# Mutations in a nanobody directed at primosomal protein N'

The nanobody covers a surface made of β-strands, a loop rich in proline and glutamate, and a short loop near the target's N-terminus. The target is primosomal protein N' (replication factor Y), a superfamily II helicase from Enterobacterales, possibly represented here by a single domain. All structures and binding outcomes are computer predictions, not measurements.

Target: MDAYCPDCQQPMVWRASDRQQGTQHSGNDQYYCEACQRDFLRLALCPECEPPLQVLRACGAENYLCTNGHGLISRSRVVVRYQPQ

Starting nanobody: QVQLVETGGGLVQAGGSLRLSCAASGRTSGILRFAWFRQAPGTEREFVALIYLRGSTKYADSVKGRFVISRDNDKNMAYLQMNSLKSEDTAIYYCGAILYYNDLSVNEEKGYDYWGQGTQVTVSS

Numbering is sequential along each chain. Each step mutates the reference, meaning the best design so far.

## Step 1: histidine in place of Leu32

With histidine in place of Leu32 in CDR1, affinity for the target will probably fall sharply. The leucine rests against target Leu45, Glu50 and Arg81, whereas the mutant cannot be reliably positioned. A polar ring seems a poor substitute for an aliphatic group among these side chains.

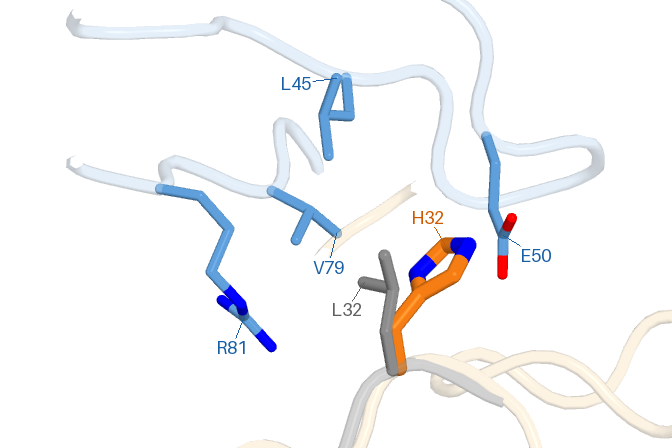
Histidine (orange) in place of Leu32 (gray), overlaid on the reference pose, with target Leu45, Glu50, Val79 and Arg81 (blue). In every panel, a dashed line is a polar contact in that particular model; the text goes by what most predictions agree on, which may be fewer bonds.

## Step 2: asparagine in place of Tyr101

The mutant with asparagine in place of Tyr101 in CDR3 shows greatly diminished predicted binding. The tyrosine lies against target Leu43, Leu45, Glu50, Pro51 and Pro52, and makes a backbone hydrogen bond to Gln83. No dependable binding arrangement emerges with asparagine, which is probably too small and polar to cover this largely hydrophobic patch.

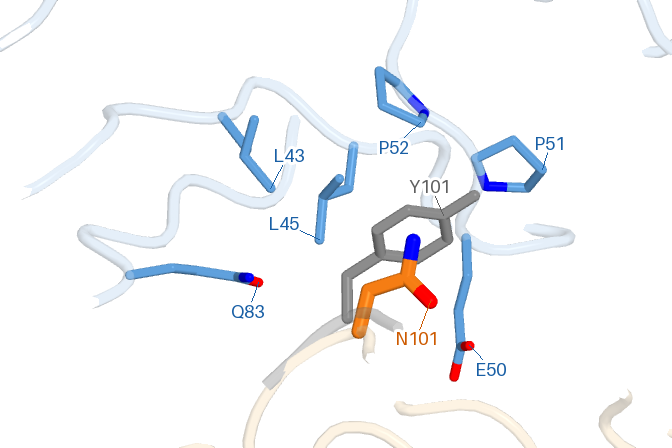
Asparagine in place of Tyr101, overlaid on the reference pose, with target Leu43, Leu45, Glu50, Pro51, Pro52 and Gln83.

## Step 3: aspartate in place of Tyr52

Relative to the reference, aspartate in place of Tyr52 in CDR2 lowers predicted affinity steeply. The tyrosine covers target Glu48, Cys49 and Glu50, while the mutant's placement is uncertain. Aspartate would remove nonpolar surface and put a negative charge beside two glutamates, a likely source of repulsion.

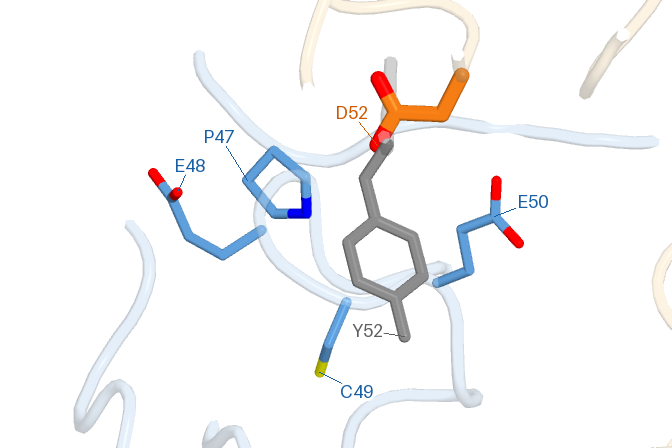
Aspartate in place of Tyr52, with target Pro47, Glu48, Cys49 and Glu50.

## Step 4: glutamate in place of Arg33

Modelled binding with glutamate in place of Arg33 in CDR1 is far worse than that of the reference. The arginine lies against target Glu50 and forms a salt bridge with it. Charge reversal presumably turns attraction into repulsion, and no convincing complex results.

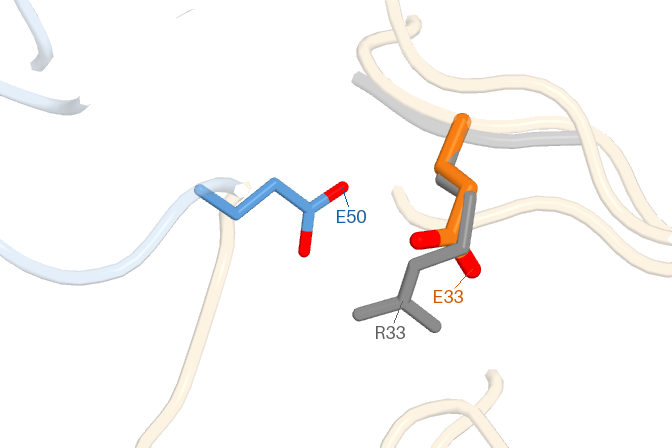
Glutamate in place of Arg33, overlaid on the reference pose, with target Glu50.

## Step 5: glutamate in place of Gly30

With glutamate in place of Gly30 in CDR1, affinity will probably stay about the same. The glycine's backbone hydrogen bond to target Arg81 gives way to a salt bridge with that residue, apparently an even exchange. The starting design remains the reference.

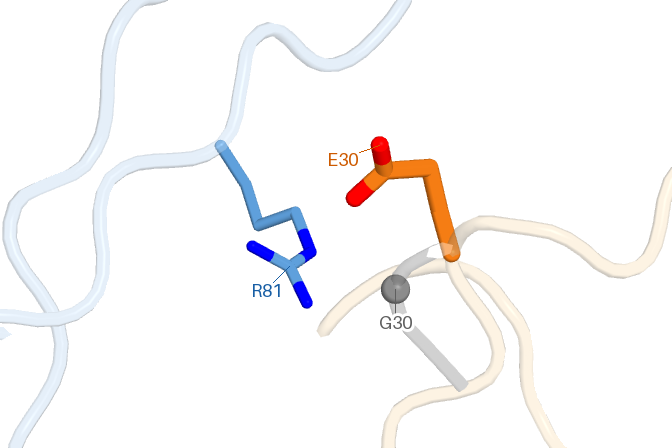
Glutamate in place of Gly30, with target Arg81.

## Step 6: glutamine in place of Ser56

The mutant with glutamine in place of Ser56 in CDR2 preserves predicted binding. Both residues touch target Glu48, but only serine hydrogen-bonds to it. That bond appears to contribute little, and serine is kept.

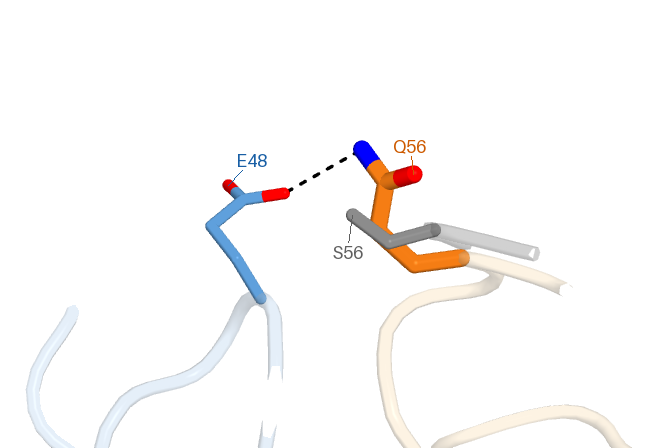
Glutamine in place of Ser56, with target Glu48.

## Step 7: lysine in place of Ile98

Against the reference, lysine in place of Ile98 in CDR3 lowers computed affinity. The isoleucine only grazes target Glu50, whereas lysine forms a salt bridge with it, so the contacts do not explain the decline. Possibly a second positive charge costs more to desolvate than it returns, since nanobody Arg33 already pairs with Glu50.

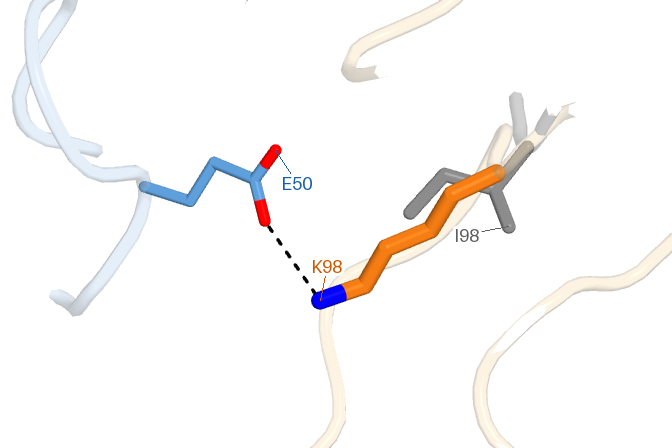
Lysine in place of Ile98, with target Glu50.

## Step 8: tyrosine in place of Ser29

Predicted binding with tyrosine in place of Ser29 in CDR1 is better than that of the reference. The serine has no persistent contact with the target, but tyrosine reaches Pro6 and Arg81 and hydrogen-bonds to the backbone of Tyr82. Aromatic rings sit well against proline and arginine, so the gain plausibly comes from this added, anchored surface. This design becomes the reference.

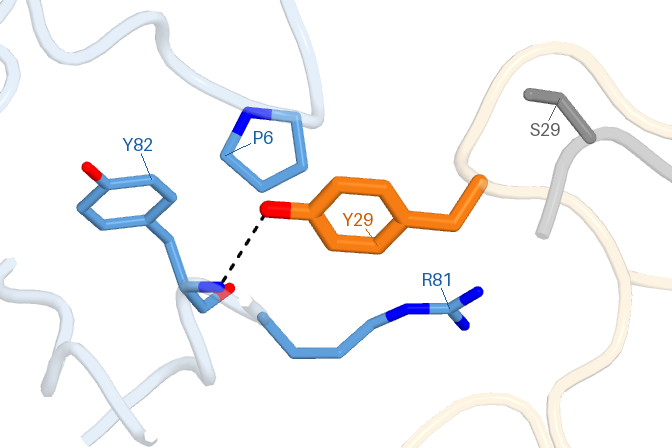
Tyrosine in place of Ser29, with target Pro6, Arg81 and Tyr82.

## Step 9: glutamate in place of Gly30, alongside Tyr29

With glutamate in place of Gly30 in the new reference, affinity is expected to hold steady. This time the backbone hydrogen bond to target Arg81 persists and no salt bridge forms. The acidic side chain offers no evident advantage in either background, and glycine stays.

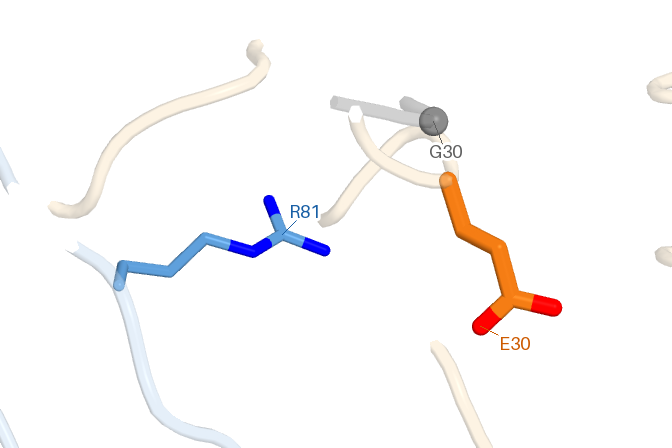
Glutamate in place of Gly30, with target Arg81.

## Step 10: valine in place of Tyr52

The mutant with valine in place of Tyr52 leaves modelled binding essentially intact. Valine still touches target Glu50 but loses Glu48 and Cys49. The aromatic ring thus seems dispensable if the replacement is nonpolar, although valine is not carried forward.

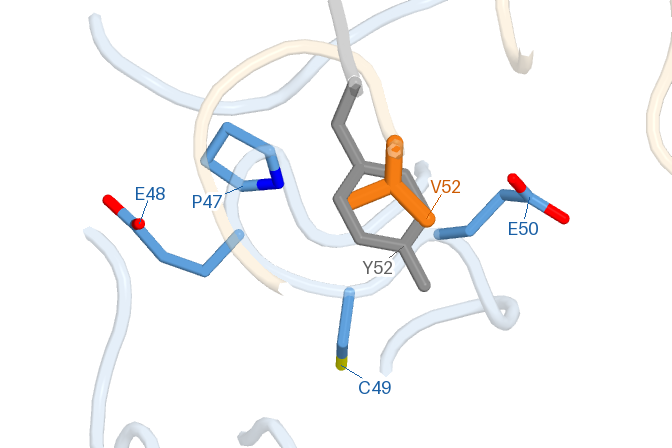
Valine in place of Tyr52, with target Pro47, Glu48, Cys49 and Glu50.

## Step 11: phenylalanine in place of Tyr100

Compared with the reference, phenylalanine in place of Tyr100 in CDR3 keeps predicted affinity at baseline. Either ring rests on target Gln83 and Pro84, suggesting that the hydroxyl does little. Tyrosine is retained.

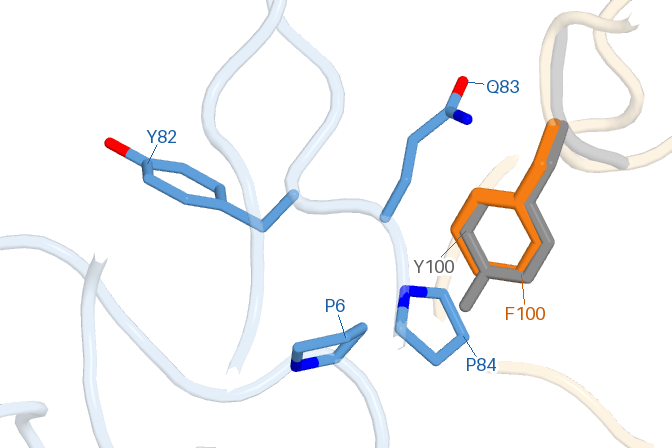
Phenylalanine in place of Tyr100, with target Pro6, Tyr82, Gln83 and Pro84.

## Step 12: isoleucine in place of Tyr52

Computed binding with isoleucine in place of Tyr52 is better than that of the reference. Isoleucine gives up target Glu48 but keeps both Glu50 and Cys49, the latter of which valine misses. Nanobody Ser56 also shifts its hydrogen bond from the Glu48 side chain to that residue's backbone. Isoleucine may fit this loop more snugly than either the bulky tyrosine or the shorter valine. The design with Tyr29 and Ile52 becomes the reference.

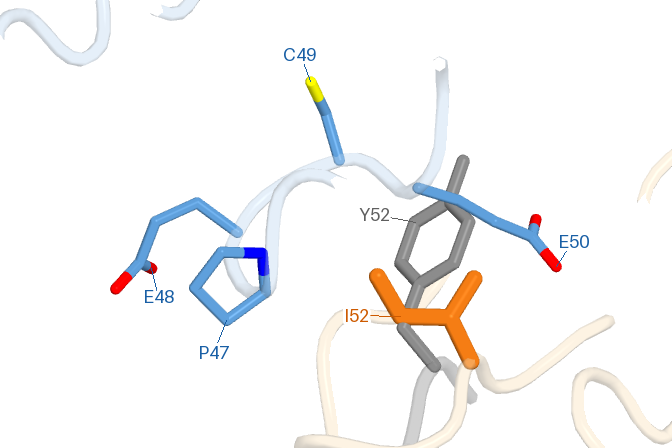
Isoleucine in place of Tyr52, with target Pro47, Glu48, Cys49 and Glu50.

## Step 13: tryptophan in place of Tyr100

With tryptophan in place of Tyr100, affinity will probably change little. The larger ring keeps target Gln83 and Pro84 and adds Pro6 and Arg81. Nanobody Tyr29 already engages the latter two, which may be why the extra coverage brings no gain. The mutation is not adopted.

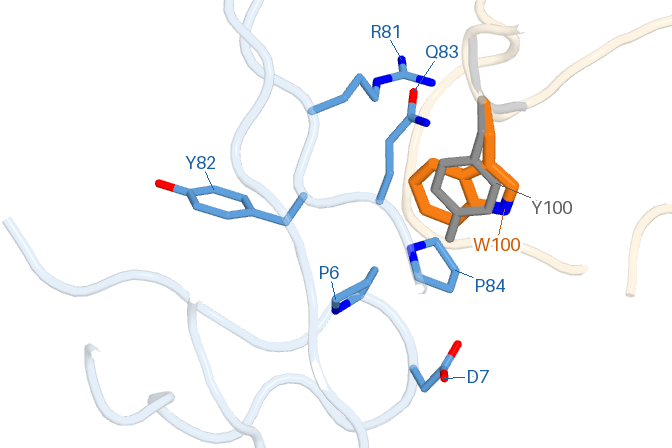
Tryptophan in place of Tyr100, with target Pro6, Asp7, Arg81, Tyr82, Gln83 and Pro84.

## Step 14: isoleucine in place of Leu53

The mutant with isoleucine in place of Leu53 in CDR2 maintains predicted binding. Both isomers lean on target Val79, a hydrophobic contact that seems indifferent to where the side chain branches. Leucine stays.

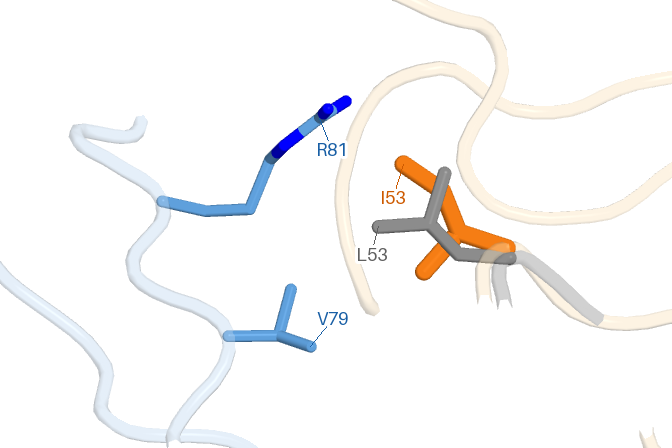
Isoleucine in place of Leu53, with target Val79 and Arg81.

## Step 15: aspartate in place of Tyr100

Relative to the reference, aspartate in place of Tyr100 leaves modelled affinity about level. Aspartate touches target Gln83 but no longer reaches Pro84. Since a small acid serves about as well as three different aromatics, this side chain probably contributes little. The reference is unchanged.

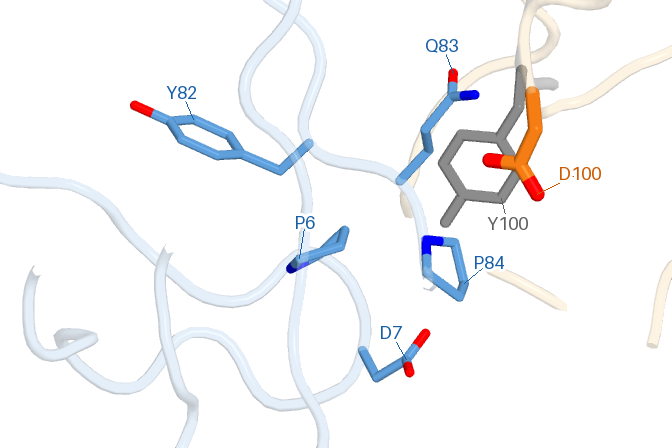
Aspartate in place of Tyr100, with target Pro6, Asp7, Tyr82, Gln83 and Pro84.

## Step 16: glutamate in place of Arg33, alongside Tyr29 and Ile52

Predicted binding with glutamate in place of Arg33 is again far worse than that of the reference. Without the arginine's salt bridge to target Glu50, the complex has no trustworthy geometry. Tyr29 and Ile52 apparently cannot offset the charge reversal.

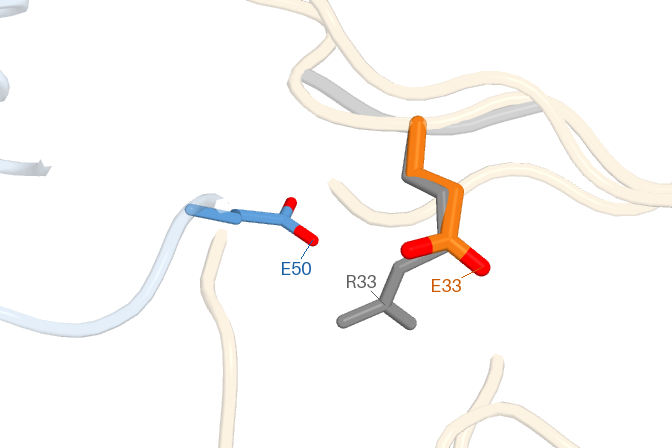
Glutamate in place of Arg33, overlaid on the reference pose, with target Glu50.

## Step 17: tyrosine in place of Leu99

With tyrosine in place of Leu99 in CDR3, affinity will probably decrease. The leucine makes a backbone hydrogen bond to target Arg81, whereas the new ring lies against Pro6 and Arg81. Nanobody Tyr29 loses both of those contacts, along with its hydrogen bond to the target's Tyr82 backbone. The two tyrosines appear to compete for one site, and leucine is kept.

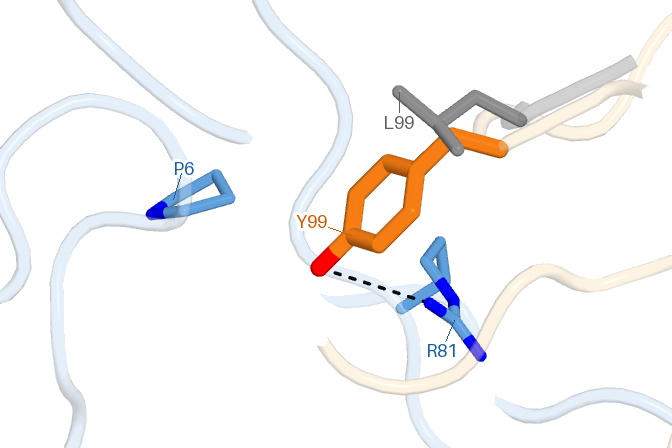
Tyrosine in place of Leu99, with target Pro6 and Arg81.

## Step 18: proline in place of Gly30

The mutant with proline in place of Gly30 shows roughly unchanged predicted binding. The backbone hydrogen bond to target Arg81 survives. Nanobody Arg27 and Arg54 gain hydrogen bonds to the backbone of target Pro6 and Arg77, respectively, and nanobody Tyr100 now touches Arg81. Why these additions bring no benefit is unclear, and glycine is retained.

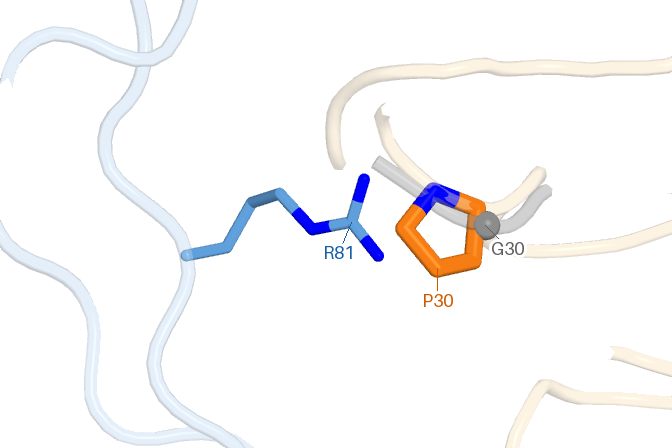
Proline in place of Gly30, with target Arg81.

## The resulting design

The best design carries tyrosine in place of Ser29 and isoleucine in place of Tyr52. It is predicted to bind far better than the starting nanobody, with moderate confidence in the modelled interface.

Final nanobody: QVQLVETGGGLVQAGGSLRLSCAASGRTYGILRFAWFRQAPGTEREFVALIILRGSTKYADSVKGRFVISRDNDKNMAYLQMNSLKSEDTAIYYCGAILYYNDLSVNEEKGYDYWGQGTQVTVSS

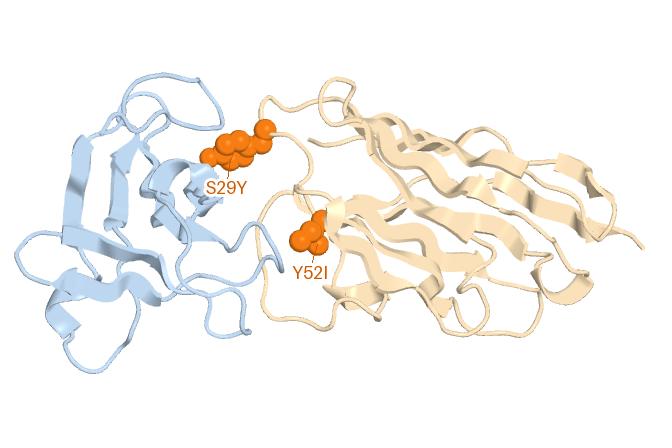
The final complex, with the target in pale blue, the nanobody in pale orange and the side chains that differ from the start as orange spheres.

## What the target wants from a binder

The predictions favor nonpolar cover around target Leu45 and the neighboring proline-rich loop, supplied by nanobody Leu32 and Tyr101, together with a salt bridge from Arg33 to target Glu50. They also favor tyrosine at nanobody position 29, against target Pro6, Arg81 and the Tyr82 backbone, and a medium-sized branched hydrophobe, isoleucine, at position 52, against target Cys49 and Glu50. Nanobody positions 30 and 100 tolerate varied side chains, while 53 and 56 each accept the conservative change tested.

The predictions disfavor acids at nanobody positions 33 and 52, which face the target's glutamates, and the polar replacements histidine at 32 and asparagine at 101. They also argue against lysine at 98, despite its salt bridge, and against a tyrosine at 99 that displaces Tyr29.